# Reshaping a nanobody against a Campylobacter molybdenum transporter protein

Our target came from the molybdenum ABC transporter ATP-binding protein of an unclassified Campylobacter, and may be a single domain of it: MNVLAGKILSFHHKDEIFLVKVELERGEIFNVLMLDFPSLHAKLNSNIELLFKEDELILSSKEVLLGVENKLSLEIQSFTKGAILSQVFFKDNLSALLSNEAFELLNLAPSQKIFGYIKPSDIMLKV

Our starting binder was a nanobody of 113 residues: QVQLQESGGGLVQPGGSLRLSCAASGTFVKYHVLGWYRQAPGKERELVASIDSDDETNYAESVEGRFTISRDNVKNTLYLQMNSLKPEDTAMYYCRDFDKKSWGQGTQVTVSS

Co-folded model of the target and the binder:
Amino acid sequence: MNVLAGKILSFHHKDEIFLVKVELERGEIFNVLMLDFPSLHAKLNSNIELLFKEDELILSSKEVLLGVENKLSLEIQSFTKGAILSQVFFKDNLSALLSNEAFELLNLAPSQKIFGYIKPSDIMLKV
Amino acid sequence: QVQLQESGGGLVQPGGSLRLSCAASGTFVKYHVLGWYRQAPGKERELVASIDSDDETNYAESVEGRFTISRDNVKNTLYLQMNSLKPEDTAMYYCRDFDKKSWGQGTQVTVSS
């Protein structure tokens, strides 16, 4: 589970669906789509954690335009290769989980800078 | 070079009103996430109002119902209308563009009887 810390910048909703904007401590502004934001009792300036799975972090060796607005600039520290899956470890205790085939396609190296993308709906908020 | 310039601060009696302006140059603030912060002496800078790319606004509890943030995309300017001012609203007020990570120089608001 990846964890990023941030503060609530804004939120608004239509019906039960909330769009929450969070400024990460890292400096990025992330969008989060969620159904049950009021149950968190969070407000403007609330400290909050963003949680997402390692296999929800989509990696690209190049900066690309996607239909996903949440982007991280990442620096590779290490990686491990298992029987089916490979794990890539980044600075700030972040990691991504890929199939071995996908991992080989990226041709990654330690200290390499790459990009990670996360869908707003794949993020959970925790107070 | 992005520049943000606040204006409209001053001395006002409790219960009064002021309108702060933040003129931007070197960027267009349309669709940016923008905010007003304030810093009272000896306190940390706090976000009091924000406006997002969809023009949705949010306010800190201490100012809700009294302050209104707005944006004029033609003039490339952010505003803060402050009504029913209280002595605790005395602070240096800063505008911020979150997309450009830029700050203005600030404008002083002093609420004193």

Numbering ran sequentially along each chain, without an antibody scheme. The site lay mostly on the target's strands, covering Ile8 through His13, Leu19, Lys21, Glu23, Gly27, Ile29 and Asn45, plus the loop residues Lys43 and Leu44. The binder met it with its three CDR loops and part of its framework.

Nothing here was measured: all structures and binding effects were computed predictions. A script chose the changes, and each trial was built on and compared with the template, the best design up to that point.

## Trial 1: Asp52Gln/Arg96Asn

We began with Asp52Gln/Arg96Asn, and the predicted hold on the target was looser. In the template, Asp52 in CDR2 hydrogen-bonded to the target's His12 and lay against its Lys21, while Arg96 in CDR3 formed a salt bridge with its Glu23. Both charges were removed, and the variant could not be placed reliably. Either change could have been responsible.

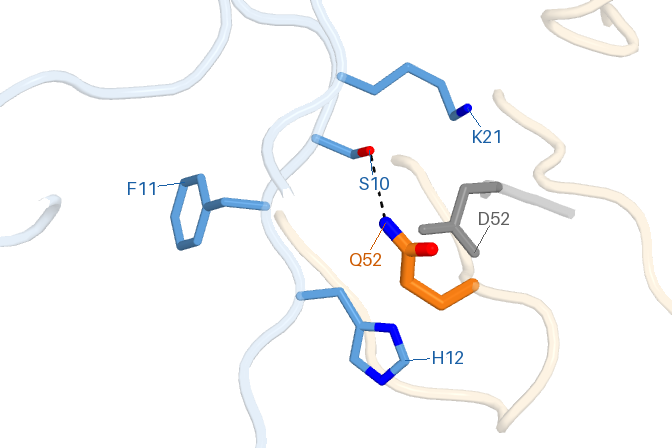
Asp52Gln, old side chain in gray and new in orange, with the target's Ser10, Phe11, His12 and Lys21 in blue. Dashes in these pictures mark polar contacts in a single prediction; the text goes by what most predictions agree on, which may be fewer bonds.

## Trial 2: Asp52Glu/Phe98Tyr

With Asp52Glu/Phe98Tyr, the predicted interaction lost a great deal of strength. Glutamate kept the charge at 52 but added a carbon. Tyrosine put a hydroxyl on a CDR3 ring that had rested against the target's Leu9, Glu23 and Ile29. Either might have crowded the interface, but no trustworthy pose emerged to tell us.

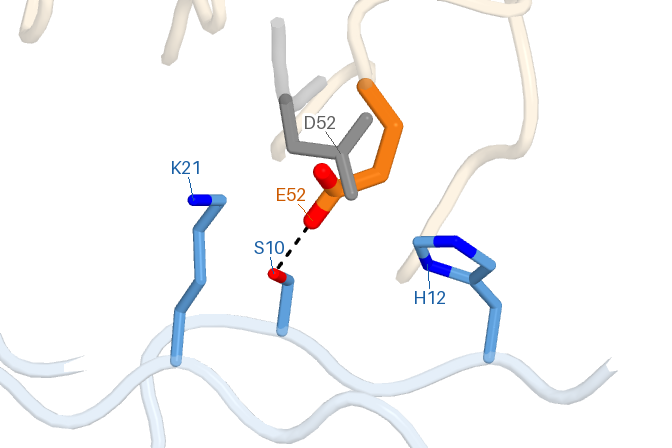
Asp52Glu beside the target's Ser10, His12 and Lys21.

## Trial 3: Asn58Ile/Tyr59Gly

Asn58Ile/Tyr59Gly, both in CDR2, was predicted to be unfavorable for binding. Asn58 had lain along the target's Ser10 and Phe11 and hydrogen-bonded to the Phe11 backbone, which an isoleucine side chain cannot do. Tyr59 had only grazed the target's Leu44, though glycine might have loosened the binder's own strand. The variant's placement was uncertain.

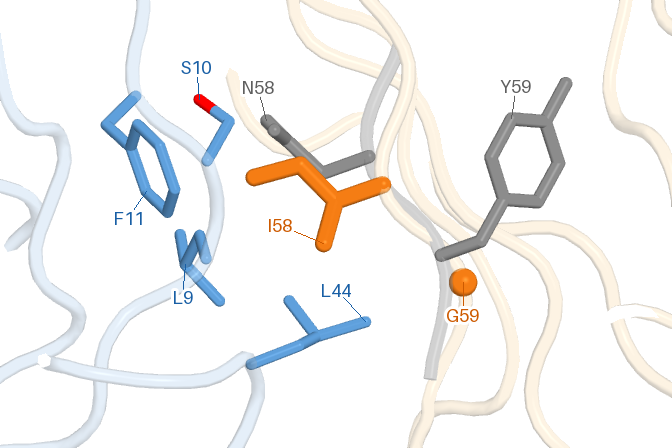
Asn58Ile/Tyr59Gly with the target's Leu9, Ser10, Phe11 and Leu44.

## Trial 4: Arg96Leu

Arg96Leu was computed to be far worse than the template. Here we had a single change to interpret. Leucine is short and uncharged, so it could not replace the salt bridge to the target's Glu23, and no dependable pose remained. The inference was that this acid needed a long, positive partner.

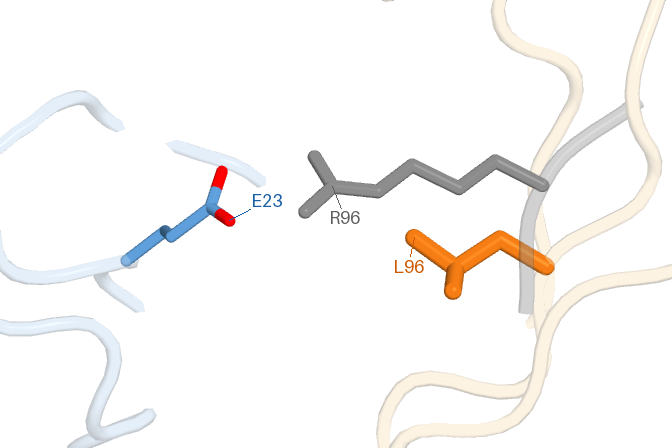
Arg96Leu opposite the target's Glu23.

## Trial 5: Asp54Gln/Arg96Tyr

Asp54Gln/Arg96Tyr left the modelled grip much looser, with no settled binding geometry. Asp54 in CDR2 had only brushed the target's His12 and Leu19. Losing the charge opposite Glu23 was the likelier cause, given trial 4, although the pair did not separate the two.

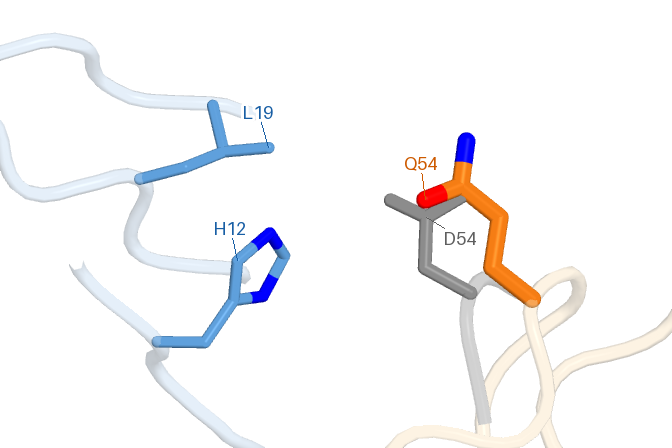
Asp54Gln near the target's His12 and Leu19.

## Trial 6: Asp52His

With Asp52His, the predicted interaction gained strength, and this variant became the template. Histidine kept the hydrogen bond to the target's His12 and now nestled against that residue instead of Lys21. Elsewhere, the binder's Glu56 gained a hydrogen bond to His13, its Asn58 reached Leu44, and its Phe98 met Lys21. A ring offering both a polar group and a flat surface seemed to seat the whole binder better.

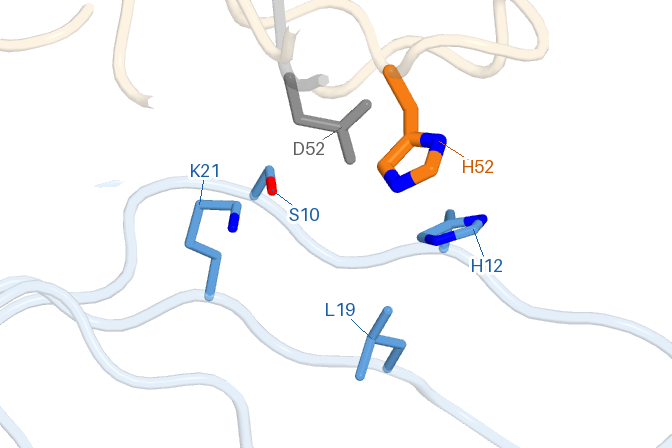
Asp52His among the target's Ser10, His12, Leu19 and Lys21.

## Trial 7: Val33Thr/Lys101Gln

Val33Thr/Lys101Gln was predicted to favor binding, and both changes were carried forward. In CDR1, threonine leaned on the target's Lys21 as valine had. In CDR3, glutamine kept lysine's contact with the target's Ile29, which Phe98 also touched again. A more polar neighbor for Lys21, or one less positive charge nearby, may have helped, but neither change could be credited alone.

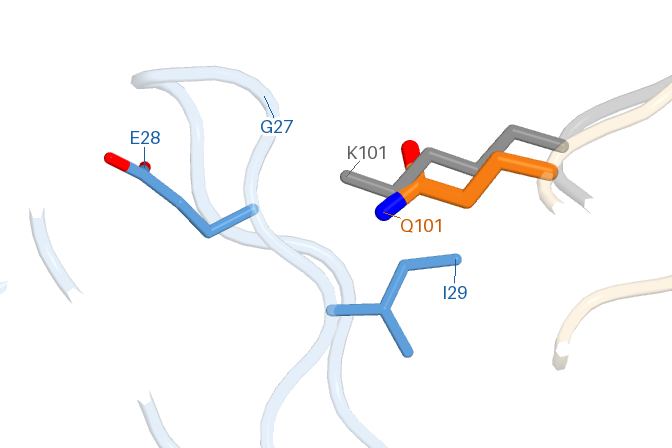
Lys101Gln with the target's Gly27, Glu28 and Ile29.

## Trial 8: Phe98Tyr/Gln101Pro

Phe98Tyr/Gln101Pro came out far worse than the template in the prediction. Tyrosine still touched the target's Leu9 and Lys21 but lost Ile29, and proline made no lasting contact where glutamine had also met Ile29. Both positions thus let go of the same hydrophobic residue, and proline may have distorted CDR3 as well.

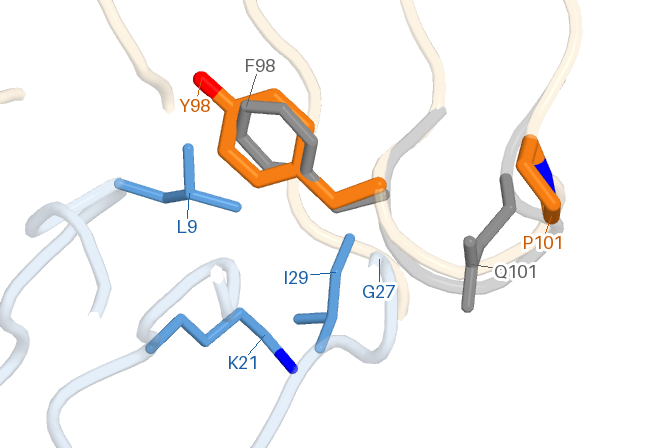
Phe98Tyr/Gln101Pro facing the target's Leu9, Lys21, Gly27 and Ile29.

## Trial 9: Glu56Ser/Phe98Tyr

Glu56Ser/Phe98Tyr made the predicted hold far looser. Glu56 in CDR2 had rested on the target's His12 and hydrogen-bonded to both the backbone and side chain of His13; the shorter serine merely skimmed His12. Tyr98 kept phenylalanine's contacts, yet the binder's Asp99 lost a salt bridge to Lys21 and its Gln101 left Ile29. Both loops seemed to have suffered.

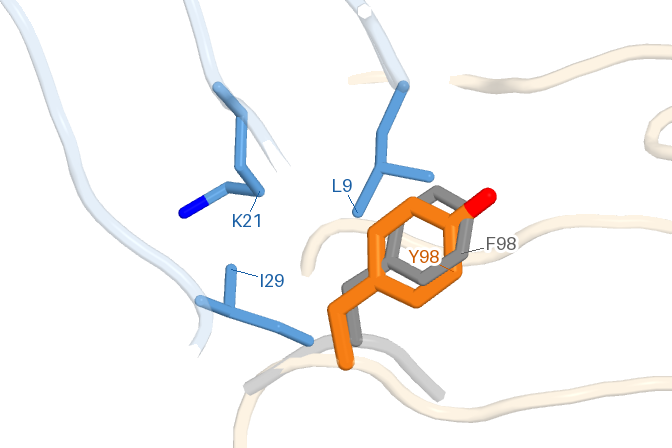
Phe98Tyr against the target's Leu9, Lys21 and Ile29.

## Trial 10: Arg96Met/Phe98Trp

The Arg96Met/Phe98Trp interaction was computed to lose much of the template's strength, and its pose was unreliable. Methionine offered length without the charge to pair with the target's Glu23. Tryptophan brought a larger ring to the patch of Leu9, Lys21 and Ile29, but with the arginine gone we could not judge it separately.

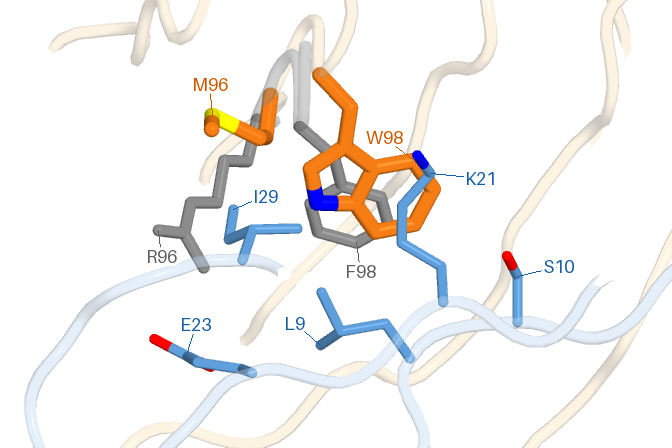
Arg96Met/Phe98Trp with the target's Leu9, Ser10, Lys21, Glu23 and Ile29.

## Trial 11: Asn58Arg/Arg96Asn

Asn58Arg/Arg96Asn was strongly unfavorable for predicted binding, and yielded no credible complex. The swap preserved net charge but took the arginine away from the target's Glu23. It also replaced the compact amide that bonded to the Phe11 backbone, beside Leu44. Where the charge sat evidently mattered.

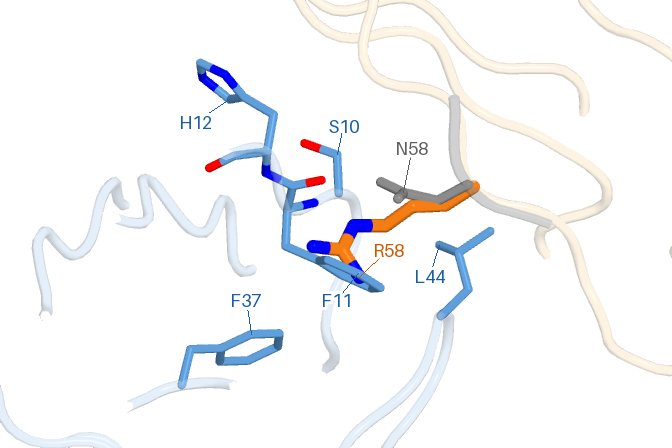
Asn58Arg, laid onto the earlier design's pose, with the target's Ser10, Phe11, His12, Phe37 and Leu44.

## Trial 12: His32Asp/Thr57Ala

His32Asp/Thr57Ala was predicted to bind better than the template, and took its place. Neither position 32 in CDR1 nor 57 in CDR2 touched the target consistently, before or after. However, the binder's Asp54 now lay against the target's His12, and its Glu56 gained a hydrogen bond to it. Any benefit was probably indirect, and could not be assigned to one change.

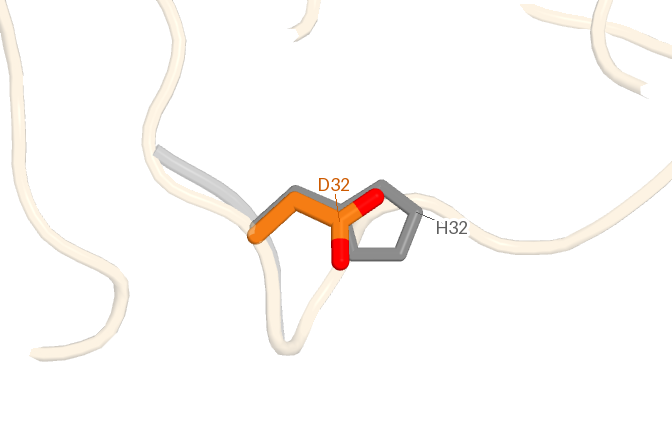
His32Asp, with no target residue close enough to be drawn.

## Trial 13: Asp99Asn

Asp99Asn left the predicted hold neither tighter nor looser, so the template stayed. The CDR3 salt bridge to the target's Lys21 dwindled to a faint touch. Why so little cost? Perhaps this ion pair scarcely repaid the price of displacing water from both charges.

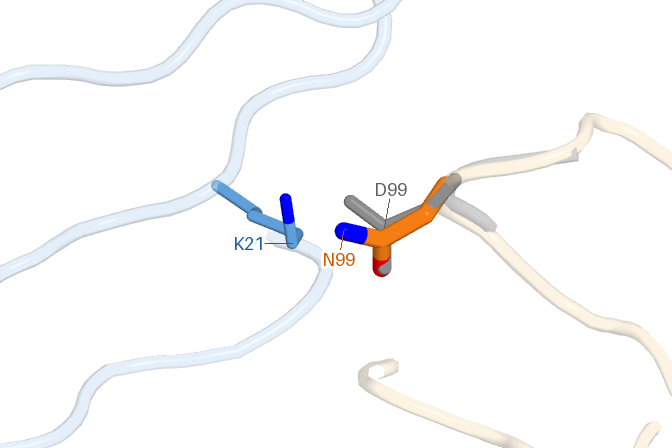
Asp99Asn beside the target's Lys21.

## Trial 14: Tyr59Gln/Asp99Asn

The Tyr59Gln/Asp99Asn interaction kept roughly the template's predicted strength and was not carried forward. Glutamine grazed the target's Leu44 just as tyrosine had, and the bridge to Lys21 again went missing without an evident penalty.

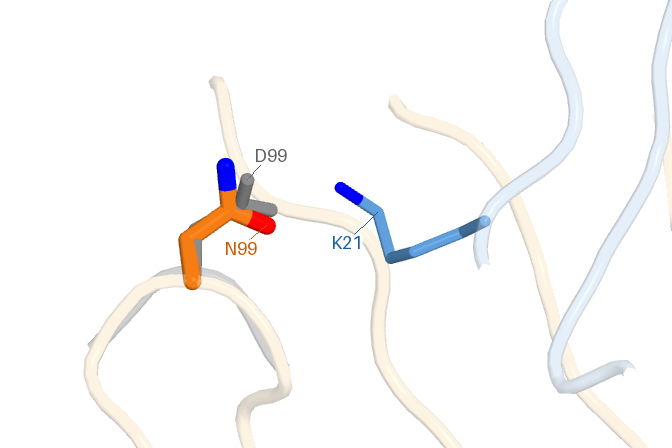
Asp99Asn and the target's Lys21 in the Tyr59Gln/Asp99Asn variant.

## Trial 15: Phe28Asp/Asp99Asn

Phe28Asp/Asp99Asn was about neutral for predicted binding, leaving the template in place. Position 28 in CDR1 stayed clear of the target with either side chain. Asn99 again only brushed the target's Lys21, and the binder's Asp54 slipped off His12, apparently at little cost.

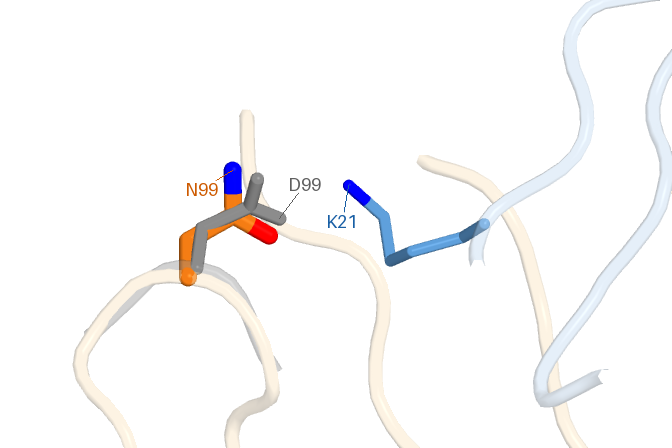
Asp99Asn and the target's Lys21 in the Phe28Asp/Asp99Asn variant.

## Trial 16: Tyr59Gln

Tyr59Gln alone was computed to be about equivalent to the template, which we kept. Its contact with the target's Leu44 remained marginal. The His12 contacts that Asp54 and Glu56 had gained in trial 12 both vanished, which cautioned us against treating them as the explanation for that earlier gain.

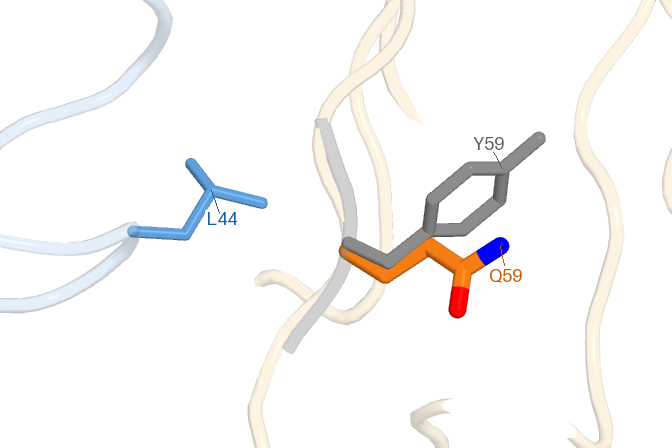
Tyr59Gln near the target's Leu44.

## Trial 17: Arg96Gln/Asp99Gly

Arg96Gln/Asp99Gly greatly loosened the predicted hold. Both CDR3 salt bridges, to the target's Glu23 and Lys21, disappeared, and neither new residue found a steady partner. The binder's Phe98 also left Lys21, and its Asp54 left His12. Since Asp99Asn had been tolerated, suspicion fell mainly on losing the arginine, though glycine may have added unhelpful flexibility.

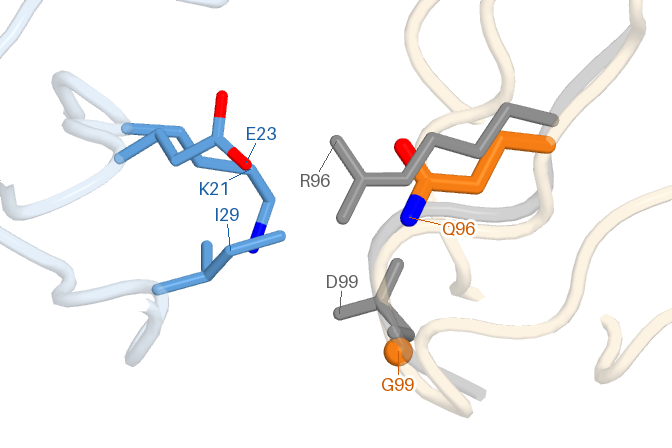
Arg96Gln/Asp99Gly with the target's Lys21, Glu23 and Ile29.

## Trial 18: Phe28Asp/Tyr59Gln

With Phe28Asp/Tyr59Gln, the modelled interaction held about the same strength, and the template was unchanged. Position 28 still had no regular partner, and position 59 still only skimmed the target's Leu44. Neither aromatic ring appeared to contribute much to the interface.

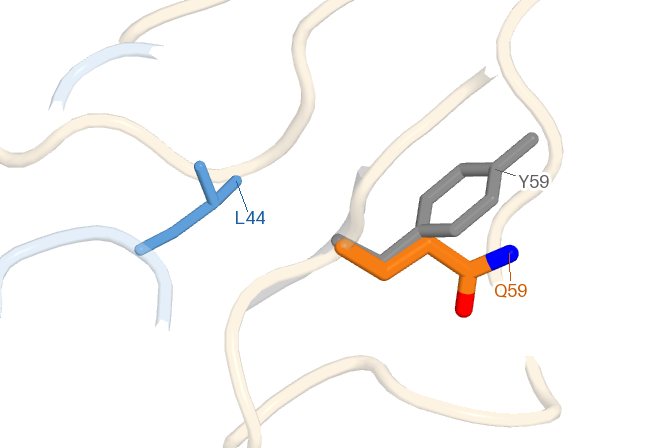
Tyr59Gln and the target's Leu44 in the Phe28Asp/Tyr59Gln variant.

## Trial 19: Glu56Asn/Asn58Trp

Glu56Asn/Asn58Trp was predicted to be very unfavorable for binding, and the variant could not be positioned with confidence. Asparagine lacked the reach and charge of the glutamate that had hydrogen-bonded to the target's His12 and His13. Tryptophan put a bulky ring where a small amide had bonded to the Phe11 backbone. Either could have unseated CDR2.

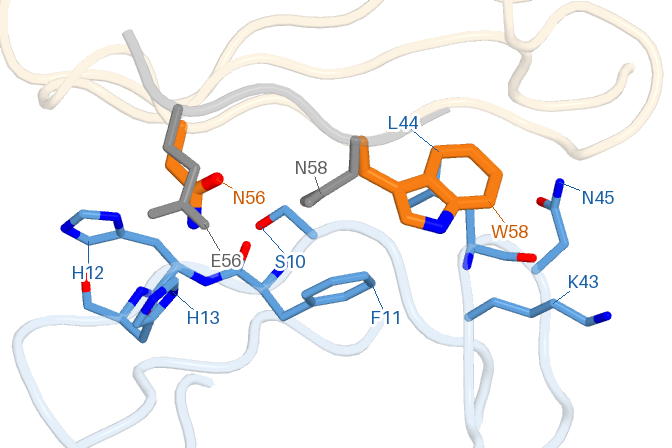
Glu56Asn/Asn58Trp, laid onto the earlier design's pose, with the target's Ser10 through His13 and Lys43 through Asn45.

## The final design and what the target wanted

The best design overall came from trial 12 and carried His32Asp/Val33Thr/Asp52His/Thr57Ala/Lys101Gln. It was predicted to bind far better than the start, with a confidently modelled interface: QVQLQESGGGLVQPGGSLRLSCAASGTFVKYDTLGWYRQAPGKERELVASIHSDDEANYAESVEGRFTISRDNVKNTLYLQMNSLKPEDTAMYYCRDFDKQSWGQGTQVTVSS

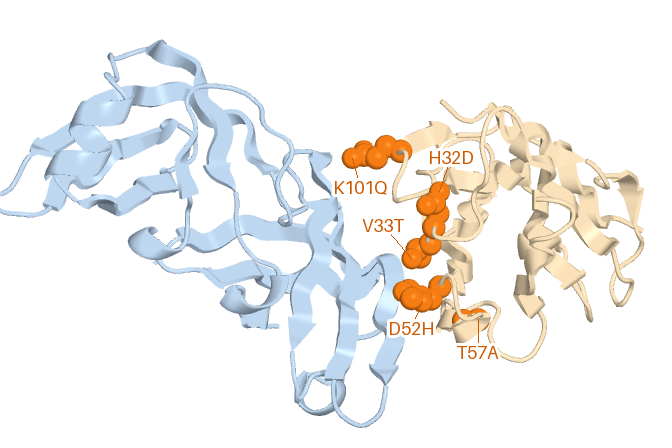
The final complex, target pale blue and binder pale orange, with side chains that differ from the start as orange spheres.

So what did the predictions favor? Most consistently, they favored the binder's Arg96 opposite the target's Glu23. Every variant without it fared worse, including the lone change to leucine. By contrast, the salt bridge from Asp99 to the target's Lys21 was dispensable.

In CDR2, they favored histidine at 52 against the target's His12, the only gain traced to a single change. Beside it, they favored a long acid at 56 for His12 and His13, and a compact amide at 58 for the Phe11 backbone. In CDR3, they favored plain phenylalanine at 98, over Leu9 and Lys21. The evidence at 56, 58 and 98 came only from paired changes, as did that for Thr33 against Lys21 and Gln101 against Ile29.

The binder's Leu47, Ser50 and Glu61 completed the interface, meeting the target's Leu9, Leu44 and Asn45, its Leu9 backbone, and its Lys43, respectively, but were never varied. Positions 28 and 59 tolerated the polar replacements tried.

Above all, the predictions argued against losing the positive charge at 96. More tentatively, they argued against shortening 56, putting bulky or hydrophobic residues at 58, enlarging the ring at 98, or placing proline at 101.